Biochemist: Our target is a DUF465 domain-containing protein from Motiliproteus, and the binder is a nanobody.

Target: MKTKKLLSKIRAFFDSDLRDVQRQTDSLREVLDKLKKKETVLKSRLENEHDPKARKKLEKKISLVHSQRKKGLDLLKSLHLSDSPERE

Starting design: EVQLVESGGGVVQPGGSLRLSCAASGSIDGIFISAWYRQAPGKQRELVALIISDDYPASADSVKGRFTISRVNAKDTVYLQMNSLRPEDTALYYCYMDVRPRGNYRQYWGQGTLVTVSS

A model of the two together, with the target as the first chain:
Amino acid sequence: MKTKKLLSKIRAFFDSDLRDVQRQTDSLREVLDKLKKKETVLKSRLENEHDPKARKKLEKKISLVHSQRKKGLDLLKSLHLSDSPERE
Amino acid sequence: EVQLVESGGGVVQPGGSLRLSCAASGSIDGIFISAWYRQAPGKQRELVALIISDDYPASADSVKGRFTISRVNAKDTVYLQMNSLRPEDTALYYCYMDVRPRGNYRQYWGQGTLVTVSS
């Protein structure tokens, strides 16, 4: 999945009405996993990139992916607190 | 069926430290969230700390700076380091794991380990 599509998905999550929190929680988990994998791939590409313009472009993309993933992780933490599991 | 087994609970003086451990009784693939919850008598169960995706730890405000969650991937073991313990930390502490094998999420709970902080 392309980075632009992943970022669009996470932004749409924040822009949507969260009335179906449980279904959105499952979707959020999947997007966060993909964002983590994308960040890892981009960091690997940066290590092998030597052109200063290309490096700066990669750094900006990594920063954006990281920032959006962090926001999604913060939200998932909050939703997890709201869904406090019942024991028995 | 897989069960989570907590250990490390006990009686400790205020200001003391304990380290809780949680291990699975079988193989668990795809751990997404590992967490510790606690329940004191007469109170609702509350989240203490969690790790999401191996690299996002967070703690509840009531224990921030005092408790640290960590995980050892090789054994699917999660720990809670508890420092500067207070009487208010007295509770039954539960391990929790949210696992995502092949598109479906499953949740596992431990039976709890008792922590008592008393003079």

How does it sit?

Structural biologist: Mainly against the target's helices. Numbering sequentially along each chain, binder D98 and D55 form salt bridges with target R29 and R69 respectively, and binder S53 hydrogen-bonds to target K36. Binder F32, I52 and Y56 cover target L73 and L76, while the framework meets target H80, L81 and P85. These structures, and every gain, loss or tie, are computed rather than measured. Each round alters the best binder so far, the parent.

Biochemist: How does G30D+D98N+P101V affect the favourability of binding?

Structural biologist: It is predicted to go down, and no reliable pose emerges. Binder G30 and P101 have no steady contacts, whereas D98N removes the charge facing target R29. That is a plausible cause, though this round cannot isolate it.

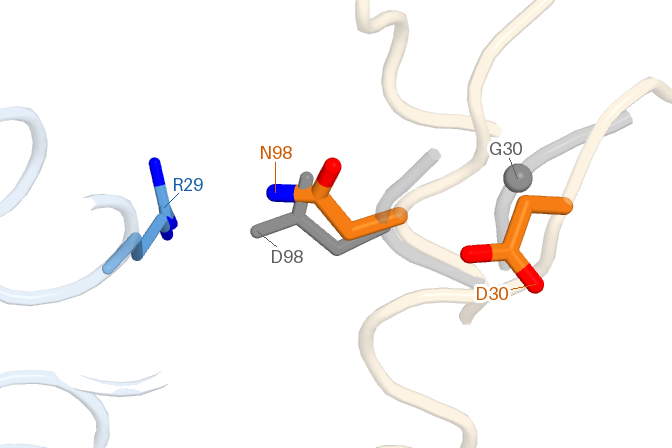
D98N and G30D overlaid on the parent's pose, with old side chains gray, new ones orange and target R29 blue. Dashes in these pictures mark polar contacts in a single prediction; a bond that most other predictions lack is treated as absent in the text.

Biochemist: I33T+S53L+D55N would impair recognition. True?

Structural biologist: True, severely, in the prediction, and the pose is uncertain. Binder I33 only grazes the target, but S53L removes a hydroxyl bonded to target K36, and D55N neutralises the partner of target R69.

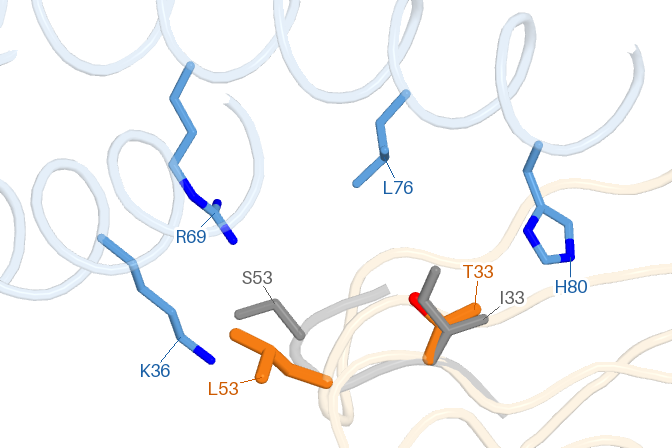
S53L and I33T on the parent's pose, with target K36, R69, L76 and H80.

Biochemist: Does Y56F+A58L+Y105L weaken or strengthen association?

Structural biologist: It greatly weakens modelled association, leaving no trustworthy placement. The binder loses the hydroxyl bonded to target D74 and a ring against target R29, and adds bulk beside target K77. Any of these could matter.

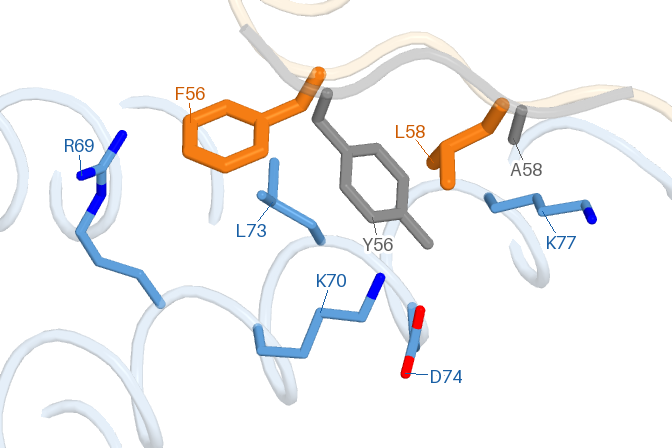
Y56F and A58L with target L73, D74 and K77.

Biochemist: Is complex formation favoured or disfavoured by D54S?

Structural biologist: Neither; it is predicted to stay about the same. Aspartate and serine both merely brush target K36, so little seems at stake. The parent stays.

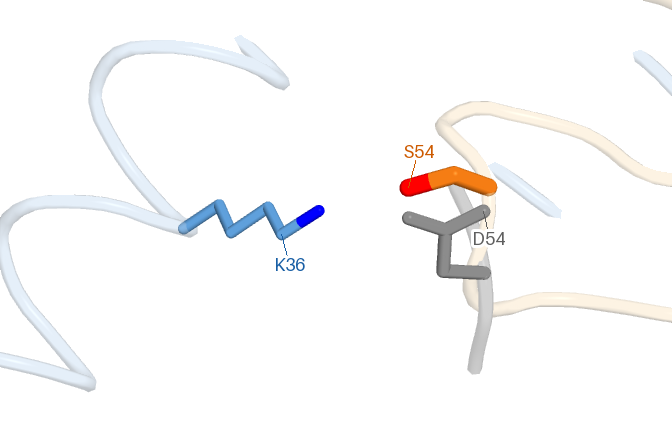
D54S with target K36.

Biochemist: Is D98N alone likely to gain or lose affinity?

Structural biologist: It is expected to lose a great deal, with no dependable pose. Asparagine keeps aspartate's size but cannot form the salt bridge to target R29, suggesting that the charge matters.

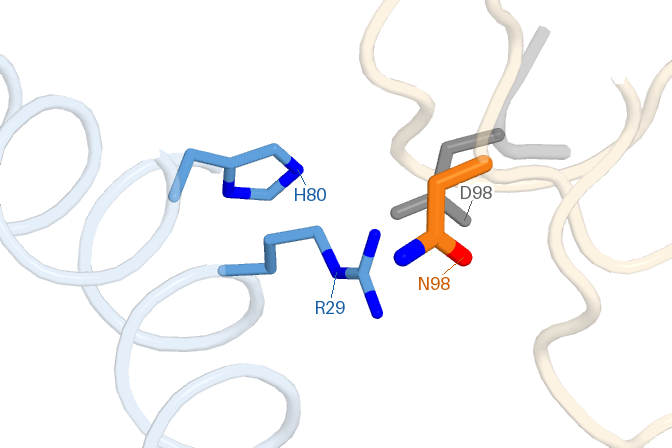
D98N with target R29 and H80.

Biochemist: What does S53L alone do to the favourability of binding?

Structural biologist: It falls sharply in the prediction, and the placement is unresolved. Serine bonds to target K36 through both backbone and side chain; a bulky, nonpolar leucine probably suits this polar spot poorly.

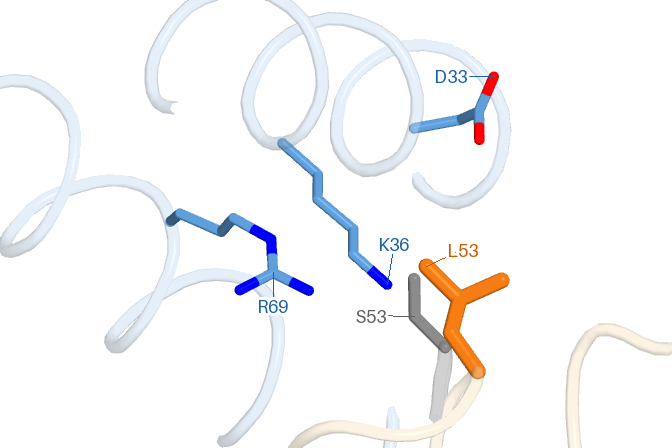
S53L on the parent's pose, with target D33, K36 and R69.

Biochemist: S53E+Y105N would impair recognition. True?

Structural biologist: True, predicted recognition suffers. Glutamate could in principle pair with target K36, but it replaces a compact hydrogen-bonding serine, while Y105N removes a ring from target R29. Without a reliable pose, the cause stays open.

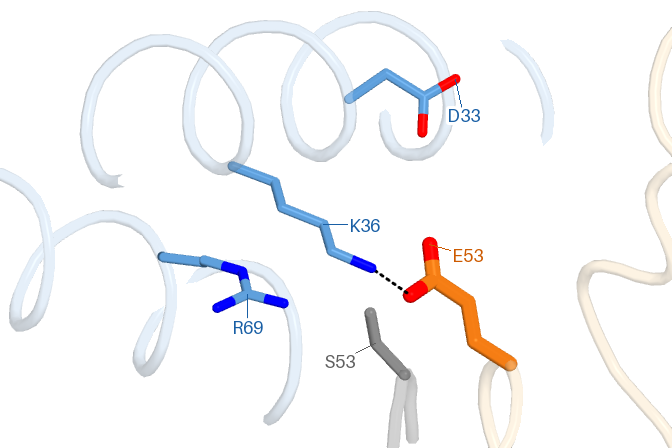
S53E with target D33, K36 and R69.

Biochemist: Does F32D weaken or strengthen association?

Structural biologist: It strengthens predicted association and gives us a new parent. Phenylalanine rests against target R29 and L76, whereas aspartate hardly reaches R29. However, binder I31 now lies against target R29 and L32 and makes a backbone hydrogen bond to R29. That may outweigh the lost packing, which includes contacts with target K77 and L81.

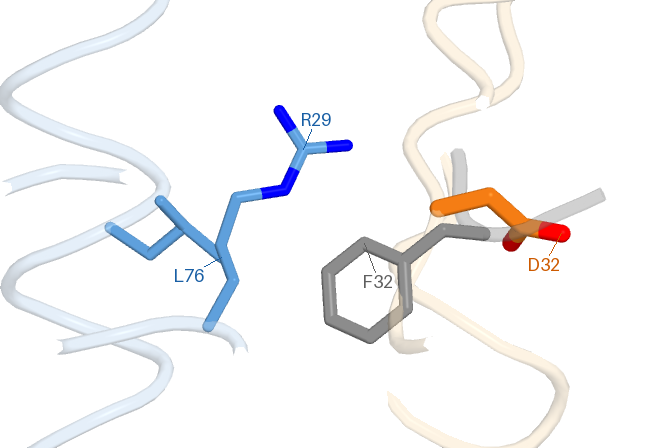
F32D with target R29 and L76.

Biochemist: Is complex formation favoured or disfavoured by D32F+I33T+Y105N?

Structural biologist: Favoured, as modelled, and all three carry forward. The restored phenylalanine nestles against target R29, L32, D33 and L76, while binder I31 loses its contacts. Binder T33 only skims target H80, where isoleucine also reaches R29 and L76, and binder N105 gives up tyrosine's packing against target D26 and R29. The framework gains contacts with target H80 and S84. Smaller neighbours may let the ring settle better, but no substitution earns the credit alone.

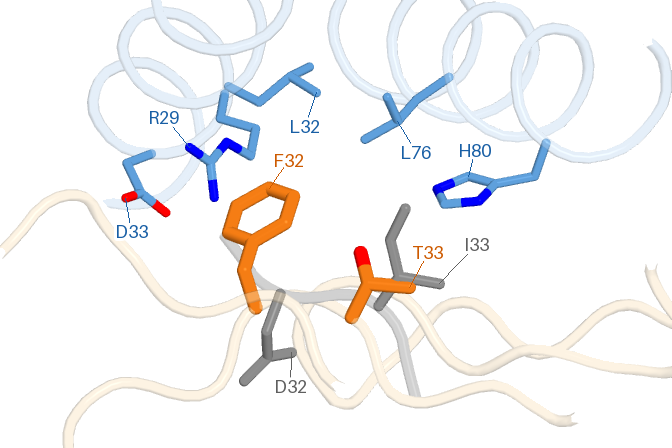
D32F and I33T with target R29, L32, D33, L76 and H80.

Biochemist: Is L50K+S53D+R100K likely to gain or lose affinity?

Structural biologist: A large loss is predicted, with an uncertain pose. L50K puts positive charge beside target K77, S53D alters a serine now bonded to target K36 and R69, and R100K changes the salt-bridge partner of target D33. Their effects cannot be separated.

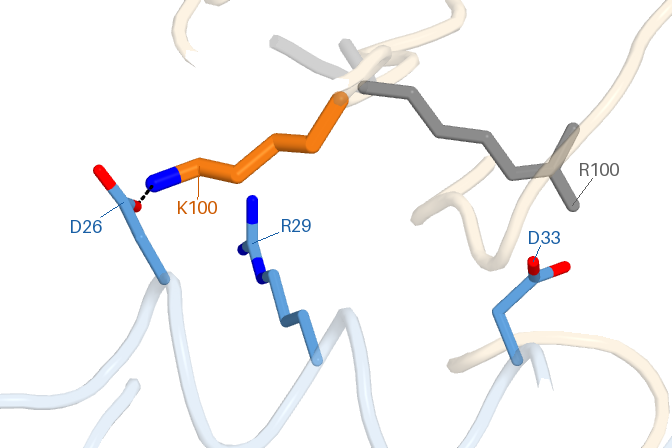
R100K with target D26, R29 and D33.

Biochemist: How does D54E+Q107V affect the favourability of binding?

Structural biologist: It goes up in the prediction, making this the parent. Binder D54 has no steady contact, but the longer glutamate forms a salt bridge with target K36. Q107V drops glancing contacts with target P85 and E86, and some framework packing on that loop goes too. The bridge may explain the gain, though neither substitution is tried alone.

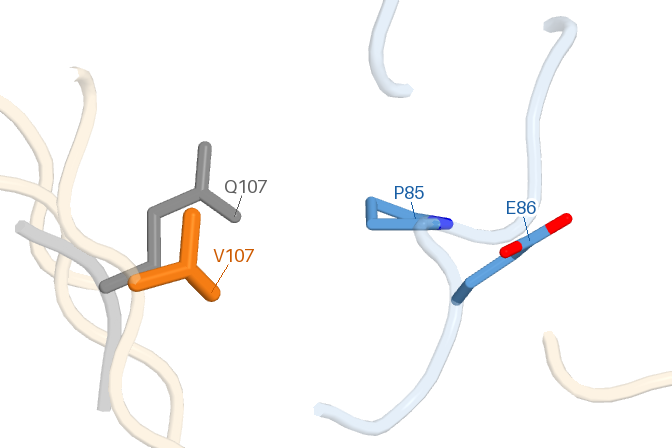
Q107V with target P85 and E86.

Biochemist: D55K+Y56R+D98E would impair recognition. True?

Structural biologist: True, the predicted damage is large, and no convincing pose remains. D55K reverses the charge facing target R69, Y56R removes the ring covering target L73, and D98E lengthens the partner of target R29. Repulsion and poorer fit could both contribute.

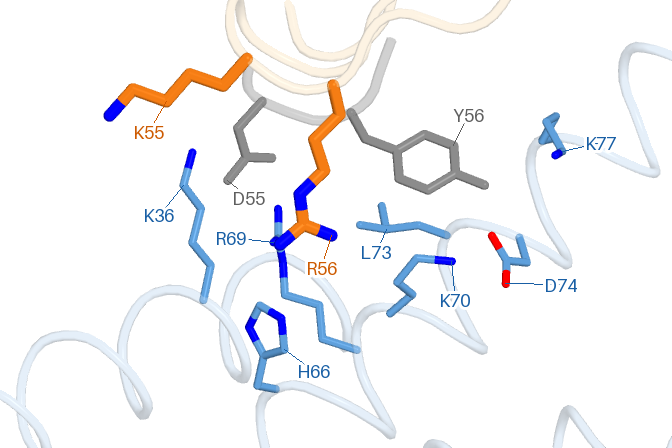
Y56R and D55K on the parent's pose, with target R69, L73, D74 and K77.

Biochemist: Does A58L+P101F weaken or strengthen association?

Structural biologist: It greatly weakens computed association, leaving the placement in doubt. In the parent, binder A58 touches target K77 and binder P101 touches target D26. Larger side chains may crowd either site.

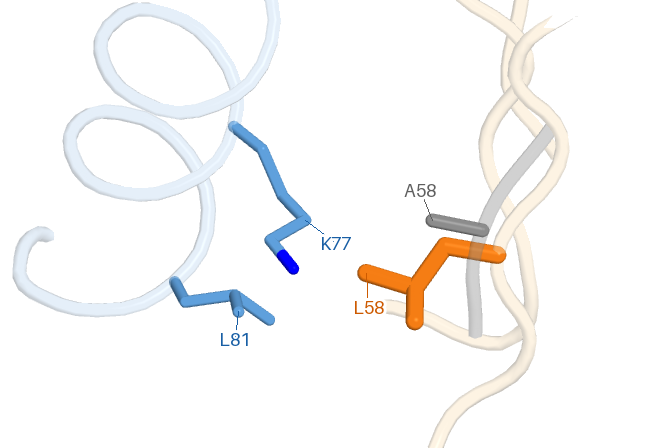
A58L with target K77 and L81.

Biochemist: Is complex formation favoured or disfavoured by N105Q?

Structural biologist: Strongly disfavoured, by prediction. In the current parent, binder N105 lies against target D26 and hydrogen-bonds to target R29; glutamine scarcely meets either. Binder R100 and P101 also lose packing, although binder S53 gains a bond to target K36. The extra methylene seems to unsettle CDR3.

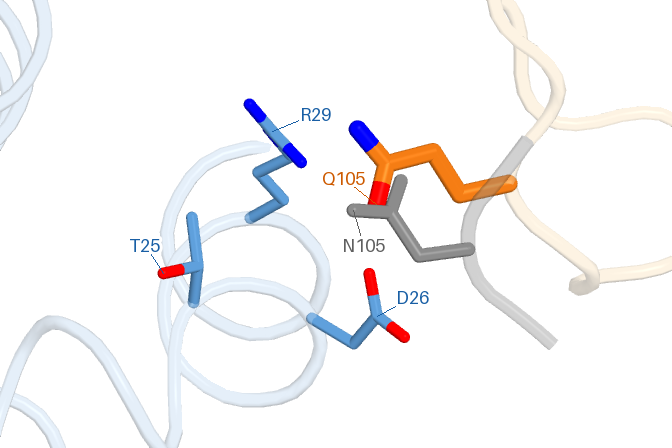
N105Q with target T25, D26 and R29.

Biochemist: Is D98S likely to gain or lose affinity?

Structural biologist: It is expected to lose heavily, with no reliable pose. Like asparagine, serine is polar but uncharged, again pointing to the salt bridge with target R29.

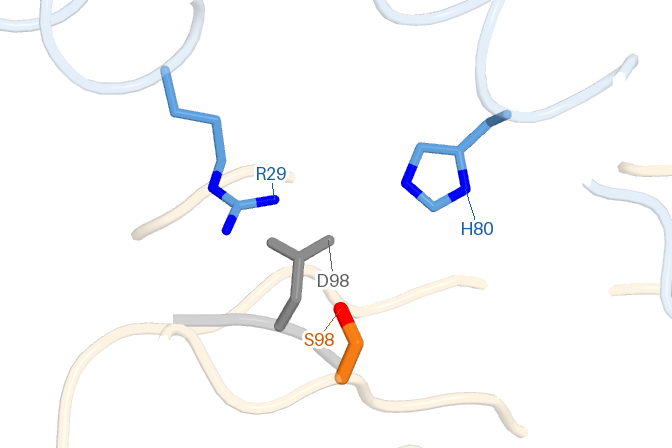
D98S with target R29 and H80.

Biochemist: What does S53K+A58G+D98S do to the favourability of binding?

Structural biologist: It drops steeply as modelled, and the pose is unresolved. D98S could suffice, given its effect alone. S53K also brings positive charge near target K36 and R69, and A58G removes the methyl against target K77.

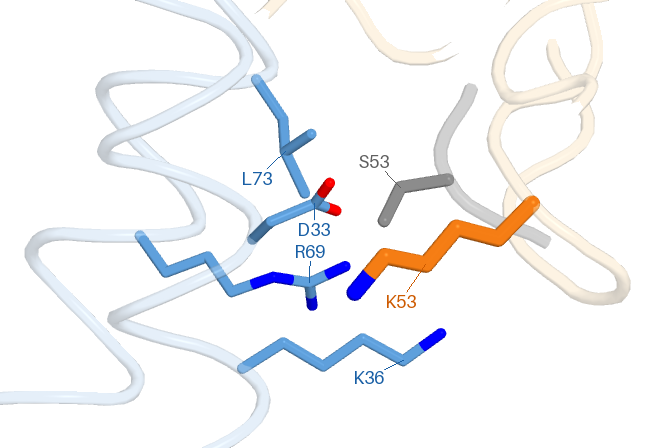
S53K on the parent's pose, with target D33, K36 and R69.

Biochemist: Does S53E alone weaken or strengthen association?

Structural biologist: It greatly weakens predicted association. Glutamate trades serine's hydrogen bonds for packing against target K36 and a salt bridge with target R69, and binder R106 pairs with target D26. But binder E54 loses its bridge to target K36, and binder Y96 and R100 lose packing. An attractive charge pair apparently costs too much elsewhere.

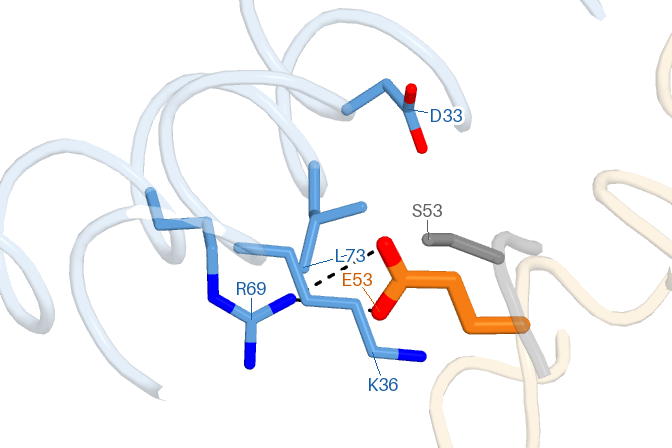
S53E with target D33, K36, R69 and L73.

Biochemist: Which design is best overall?

Structural biologist: The one carrying I33T+D54E+Y105N+Q107V, with binder F32 restored. It is predicted to bind far better than the start, and its interface is confidently modelled.

Final design: EVQLVESGGGVVQPGGSLRLSCAASGSIDGIFTSAWYRQAPGKQRELVALIISEDYPASADSVKGRFTISRVNAKDTVYLQMNSLRPEDTALYYCYMDVRPRGNNRVYWGQGTLVTVSS

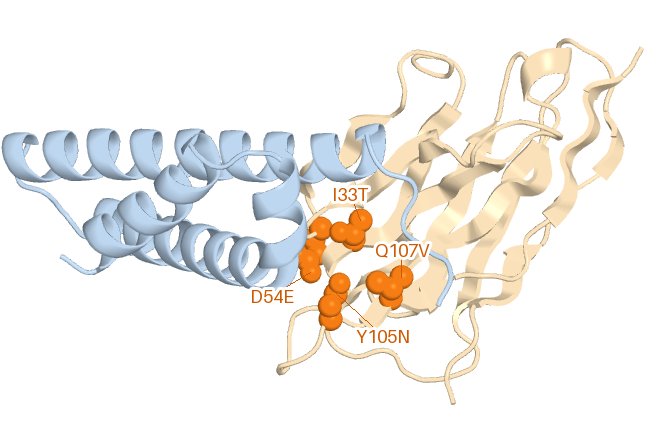
The final complex, with the target pale blue, the binder pale orange and side chains differing from the start as orange spheres.

Biochemist: What does this target want from a binder?

Structural biologist: The predictions favour well-placed charges around a hydrophobic patch. Binder D98, E54 and D55 pair with target R29, K36 and R69 respectively, with the clearest evidence for D98, while binder R100 pairs with target D33. Binder F32, I52 and Y56 cover target L32, L73 and L76 with aromatic or aliphatic side chains, although the choice at binder position 32 seems to depend on its neighbours.

They also favour compact polar residues, serine at binder position 53 and, in the final setting, asparagine at 105. Alanine at binder position 58 looks prudent, though it never changes alone. They argue against neutralising binder D98, lengthening binder N105 or enlarging binder S53, even when the new charge looks complementary.